# Mutational trials of a nanobody against a DUF3572 domain-containing protein

Target, a DUF3572 domain-containing protein from Paracoccaceae: MAPRRDSSLTLSEAETVALQALDYIAGTDDLLHVFVNATGIEAARLPGAAQDPEFLAAVLDFVLMDDAWVLGCAEAAGIVPEAVPRARAALPGGTLPNWT

Starting nanobody (numbered sequentially, not by an antibody scheme): EVQLVESGGGLVQAGGSLRLSCVASGITSSLRFMAWYRQPPGNERDWVATIMIRATLYADSVKGRFTVSRDNAKNTLYLQMNSLEPEDTATYYCWDLVNKIWGQGTLVTVSS

In silico complex, binder last:
């Protein structure tokens, strides 16, 4: 993460961004099927899993795989695209210390 | 602070219809991320449906029979239940995914 930022997301804010991402996935033709196939998460478990921060992190990991999905999600939700990776960083497993 | 109050439950014959309401009150209720759950007698609480900004998701067991909608002017979430079966007998709860608050529940009994 860059030097200290004044606008870091709270957990609640990050979870809201992840819910907005789930809304984008579920509301975009065929993207829900891609998500289910890529994650292995059964469609029947998706809504119950939305209460789980680790699932919400997985939603953001999926969206972050493709810049077009990040931009599409941000536009649909009315948020800046940078909020998506910022929300991911605030959820479980968001900071990976392996490379610095 | 958000408070959720369900209503509209009652006794209905199999094949009938019923509409449940969940009225939200409080400073920040937006109804943007809401769900319906149900708890059959003696069983665990089961997910029924989730309504988001653009998308609505349903459990397979209710798809095609139940419809979720909202009226933001009334701060009210609805669950329209058609073609009711005895297996739909449960206490129905609304859930706010953002504020993580349950309603009190409303009982639906479907008789043969």
């Amino acid at each position: 993460m860059a030097p200290r930022r004044d606008s870091s997301l709270t957990l609640s804010e990050a979870e809201t961004v992840a819910l907005q991402a789930l809304d984008y996935i579920a509301g975009t033709d065929d993207l829900l099927h891609v998500f289910v196939n890529a994650t292995g998460i059964e469609a029947a478990r998706l809504p119950g899993a939305a209460q789980d921060p680790e699932f919400l992190a997985a939603v953001l990991d999926f969206v972050l795989m493709d810049d077009a999905w990040v931009l599409g999600c941000a536009e649909a939700a009315g948020i800046v695209p940078e909020a998506v990776p910022r929300a991911r960083a605030a959820l479980p497993g968001g900071t990976l210390p392996n490379w610095t | 602070e958000v408070q959720l109050v369900e209503s509209g439950g009652g006794l209905v014959q199999a094949g009938g219809s019923l509409r449940l309401s969940c009225v939200a009150s409080g400073i920040t209720s937006s109804l943007r991320f809401m769900a319906w759950y149900r708890q059959p007698p003696g069983n665990e609480r089961d997910w029924v449906a989730t309504i988001m900004i653009r998308a609505t998701l349903y459990a397979d067991s209710v798809k095609g029979r139940f419809t979720v909608s909202r009226d933001n002017a009334k701060n009210t979430l609805y669950l329209q239940m058609n073609s009711l079966e005895p297996e739909d007998t449960a206490t129905y709860y609304c859930w706010d995914l953002v504020n993580k608050i349950w309603g009190q529940g409303t009982l639906v009994t479907v008789s043969s």

All structures and effects on binding described here come from computation, not experiment.

Trial 1. M52→V shortens a CDR2 side chain that lies against target L22 and D23. The mutation is predicted to weaken binding greatly. The nanobody can no longer be placed reliably, perhaps because the short, β-branched valine cannot reach the surface that methionine covers.

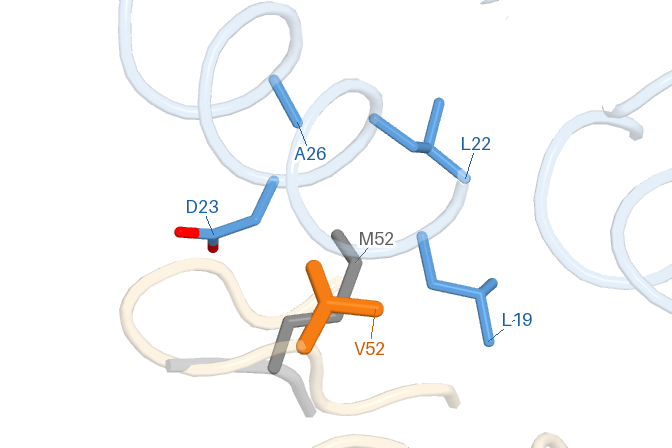
M52→V near target L19, L22, D23 and A26, with the old side chain gray, the new one orange and target residues blue. These views use one predicted model apiece and draw its polar contacts as dashes; a bond that most other predictions lack is treated as absent in the text.

Trial 2. R32→H/F33→Q alters CDR1, where R32 grazes target Q20 and F33 rests on target L19 and Q20. In the model, the pair appears to compromise binding severely. No well-defined complex emerges. Replacing a ring beside target L19 with a polar amide is a plausible cause, but neither mutation is tested alone.

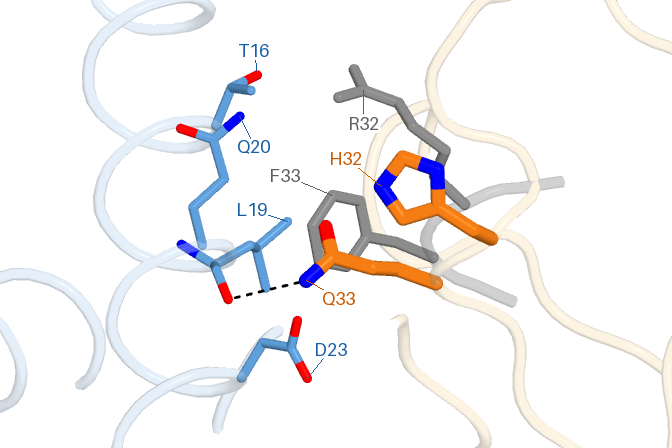
R32→H/F33→Q near target T16, L19, Q20 and D23.

Trial 3. M52→Y/A55→N replaces the methionine on target L22 and D23, and an alanine that touches target A26 and hydrogen-bonds through its backbone to D23. The variant is predicted to be affinity-reducing. Y52 keeps the methionine's contacts, while N55 adds hydrogen bonds to target D23 but leaves A26. The added bonds may not repay the cost of desolvating polar groups.

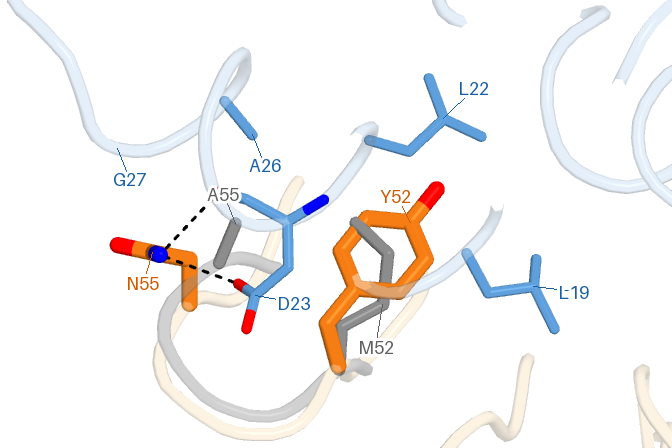
M52→Y/A55→N near target L22, D23 and A26.

Trial 4. I53→V trims a CDR2 residue whose backbone hydrogen-bonds to target D23. The mutation improves predicted binding and enters the baseline. V53 makes the same bond, so the contacts do not explain the gain.

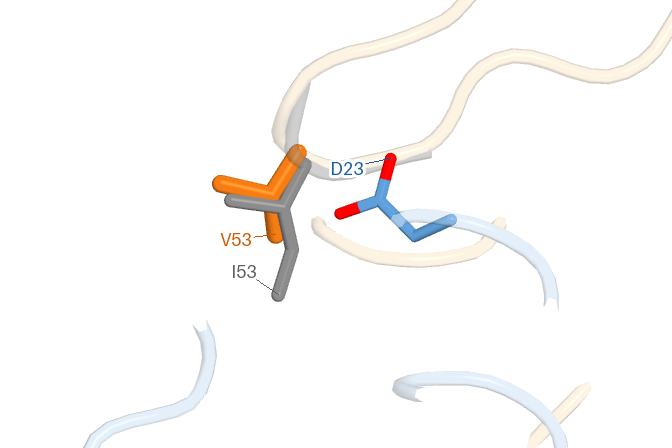
I53→V beside target D23.

Trial 5. F33→M/M52→F swaps the ring on target L19 and Q20 with the methionine on target L22 and D23. By the calculation, the exchange appears to compromise binding. Both positions keep their partners, leaving the cause unclear, although a flexible methionine at 33 may cover target L19 less well than a ring.

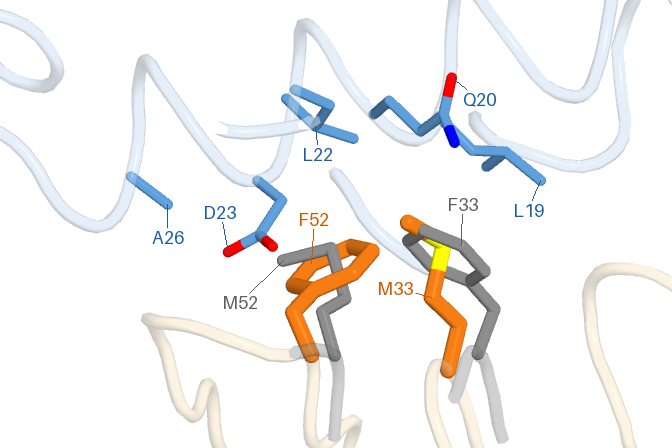
F33→M/M52→F near target L19, Q20, L22 and D23.

Trial 6. R54→I removes a CDR2 arginine that touches target D23 and A76 and hydrogen-bonds to D23 and the G27 backbone. The change is computed to be roughly affinity-neutral and is not kept. I54 retains the backbone bond to target D23 and lies against D23 and G27. Binder F33 gains contact with target D23, while binder M52 and L57 lose their packing on target L22 and P47, respectively. Gains and losses may cancel.

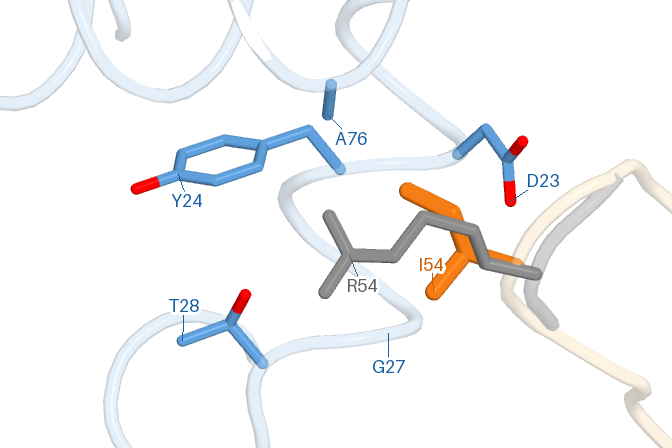
R54→I near target D23, G27 and A76.

Trial 7. A55→L/L97→A enlarges the CDR2 residue at target D23 and A26 and truncates a CDR3 leucine resting on target L19. The pair sharply weakens predicted binding. The model finds no dependable arrangement of the chains. Crowding at 55, lost hydrophobic contact at 97, or both could be responsible.

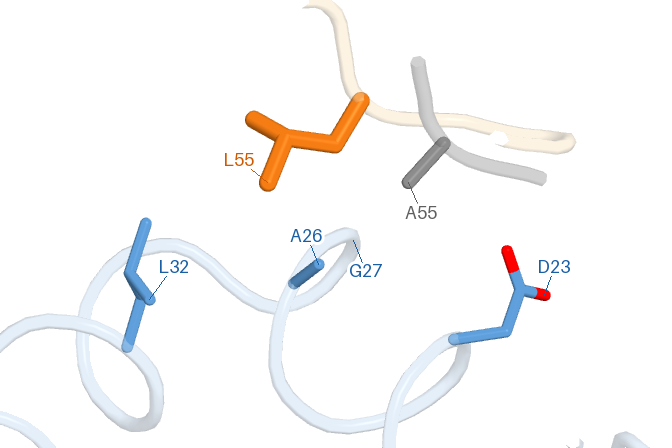
A55→L near target D23, A26, G27 and L32.

Trial 8. F33→W/L57→P changes the ring on target L19 and Q20 and a CDR2 leucine against target P47. In the prediction, the pair appears to compromise binding severely. The binding geometry becomes uncertain. Tryptophan may be too bulky, or proline may distort the CDR2 backbone.

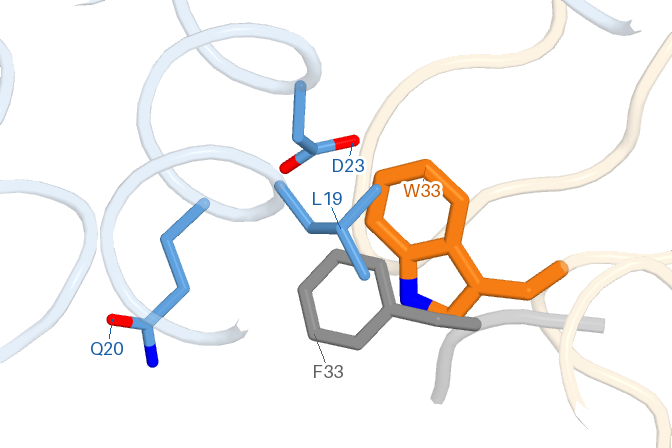
F33→W near target L19, Q20 and D23.

Trial 9. T28→G/S30→N/F33→Y/V53→G alters two CDR1 residues without steady contacts, the ring on target L19 and Q20, and the valine whose backbone bonds to target D23. The variant is predicted to be strongly affinity-reducing. No reliable complex is obtained. The glycines may loosen both loops, but the loss cannot be assigned to any one mutation.

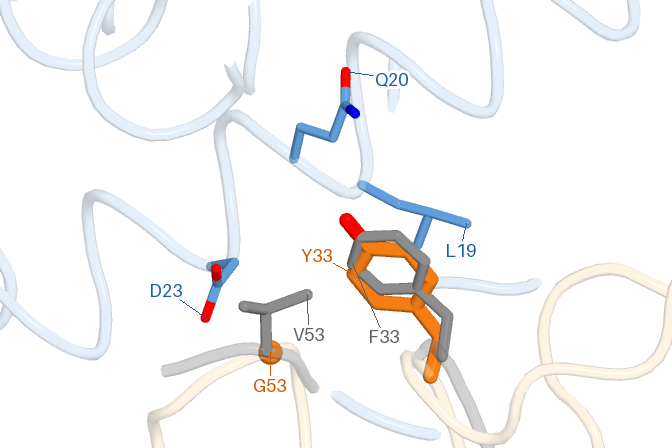
F33→Y/V53→G near target L19, Q20 and D23.

Trial 10. L57→A truncates the leucine against target P47. The mutation greatly weakens modelled binding. A57 only brushes that proline, and binder V53 loses its backbone bond to target D23, although binder L97 gains contact with target A50. Bulk at 57 probably helps hold CDR2 in position.

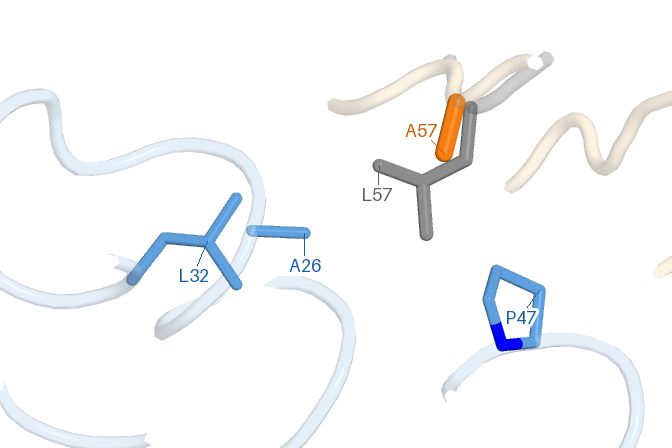
L57→A near target A26, L32 and P47.

Trial 11. F33→Y/L97→Y replaces two residues that share target L19, with F33 also touching target Q20. In the model, the pair appears to boost binding, and both mutations join the baseline. Y33 extends its contacts to target D23. Y97 spans target L19, P47, A50 and Q51 and hydrogen-bonds to the P47 backbone, while binder M52 and L57 draw away from target L22 and P47. Tyrosine likely suits this partly polar surface by combining a broad ring with a hydroxyl.

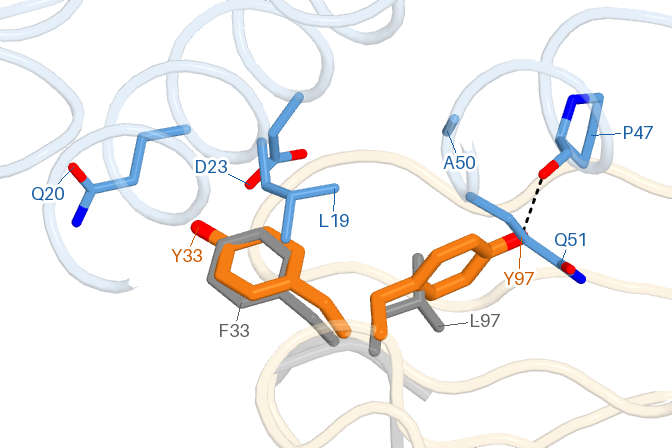
F33→Y/L97→Y near target L19, Q20, D23, P47, A50 and Q51.

Trial 12. Y97→I removes the ring spanning target L19, P47, A50 and Q51. The change is computed to be affinity-reducing. I97 reaches only target L19 and A50 and makes no bond to P47. Binder Y33 loses target Q20, although binder M52 regains target L22. This single mutation suggests that the reach and hydrogen bond of Y97 contribute in their own right.

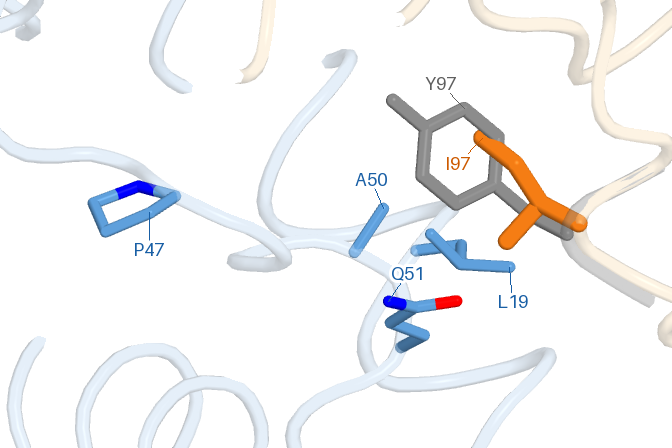
Y97→I near target L19, P47, A50 and Q51.

Trial 13. R32→P/Y33→P/W95→L/Y97→L replaces an arginine grazing target T16 and Q20, both tyrosines around target L19, and a CDR3 tryptophan on target Q51. Together the mutations greatly weaken predicted binding. P32 has no steady partner, P33 keeps only target L19, L95 still meets Q51, and L97 touches just A50 and Q51. Binder M52 regains target L22 and binder K100 bonds to the target Q51 backbone, but these gains seem insufficient to offset lost aromatic surface and possible proline strain in CDR1.

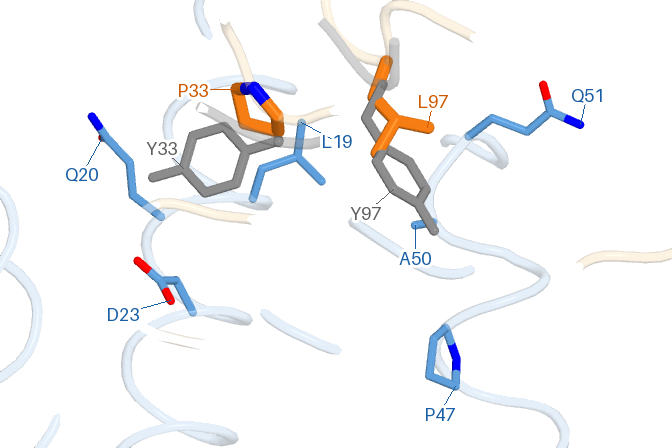
Y33→P/Y97→L near target L19, Q20, D23, P47, A50 and Q51.

Trial 14. Y33→L replaces the ring lying across target L19, Q20 and D23. By the calculation, the mutation appears to compromise binding severely. L33 retains only target L19, and binder Y97 no longer packs against target P47, though binder R54 picks up target Y24. Hydrophobicity alone seems inadequate at 33, where a flat ring covers more of the helix.

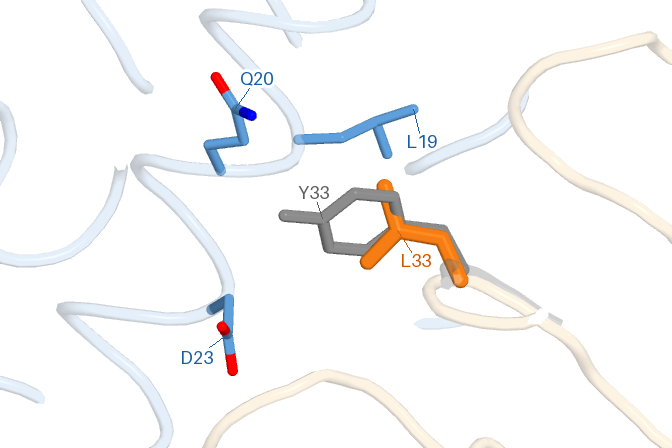
Y33→L near target L19, Q20 and D23.

Trial 15. R54→I is repeated on the baseline carrying Y33 and Y97, where R54 touches target D23 and A76 and bonds through its backbone to D23. The change is predicted to be affinity-enhancing and is kept. I54 preserves the interactions with target D23 and trades A76 for G27. Unlike in trial 6, the arginine has no bond to target G27 to give up and no packing is lost elsewhere, which may explain the different outcome.

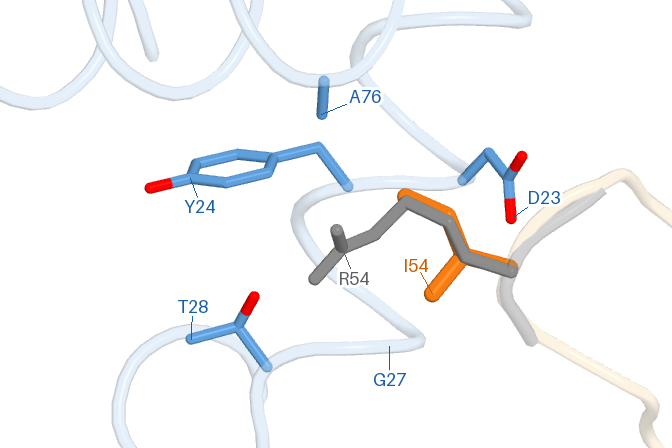
R54→I near target D23, Y24, G27 and A76.

Trial 16. R32→D/M52→F/L57→F/V98→I alters the methionine on target D23 and three residues with marginal contacts: R32 near target T16 and Q20, L57 near target P47, and V98 near target T16 and L19. The set improves predicted binding and becomes the baseline. F52 covers target L22 and D23, and F57 bridges target A26 and P47. D32 has no steady contact, I98 only skims target S12, T16 and L19, and binder I54 loses target G27. The rings plausibly restore the packing lost in trial 11, though no mutation is isolated.

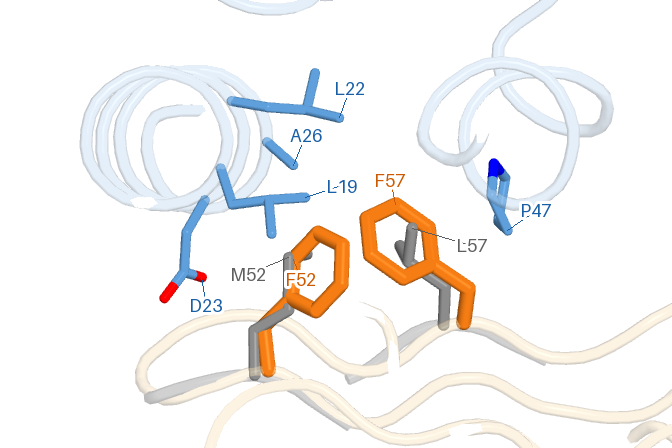
M52→F/L57→F near target L22, D23, A26 and P47.

The best design carries R32→D/F33→Y/M52→F/I53→V/R54→I/L57→F/L97→Y/V98→I. Its interface is modelled with confidence, and it is predicted to bind far better than the starting nanobody.

Final sequence: EVQLVESGGGLVQAGGSLRLSCVASGITSSLDYMAWYRQPPGNERDWVATIFVIATFYADSVKGRFTVSRDNAKNTLYLQMNSLEPEDTATYYCWDYINKIWGQGTLVTVSS

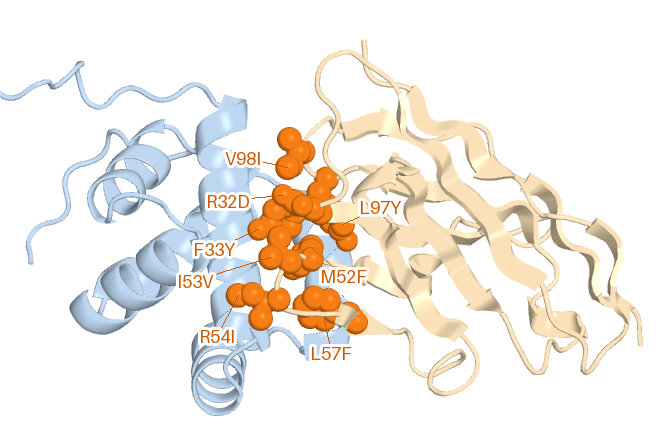
The final complex, with the target pale blue, the binder pale orange and side chains that differ from the start as orange spheres.

The predictions favor a binder that lays aromatic side chains across the target's helices. Tyrosine at binder position 33 covers target L19, Q20 and D23, and tyrosine at 97 links target L19 to P47, A50 and Q51. Single aliphatic replacements at either position lower predicted affinity. Binder positions 52 and 57 favor large hydrophobic residues facing target L22, A26 and P47, with phenylalanine at both in the best design.

Target D23 anchors the backbone of binder residues 53 to 55, where valine, isoleucine and alanine are the favored combination, although the benefit of I54 depends on the surrounding sequence. Around this core, binder W47 and T50 contact target P47, binder W95 packs against target Q51 while binder Y37 hydrogen-bonds to it, and binder K100 forms a salt bridge with target E15.

The predictions argue against shortening binder residue 52 or 57 or removing the ring at 33 or 97. Prolines or glycines in CDR1 and CDR2, tryptophan at 33 and larger residues at 55 also look unfavorable, but that evidence comes only from combined mutations.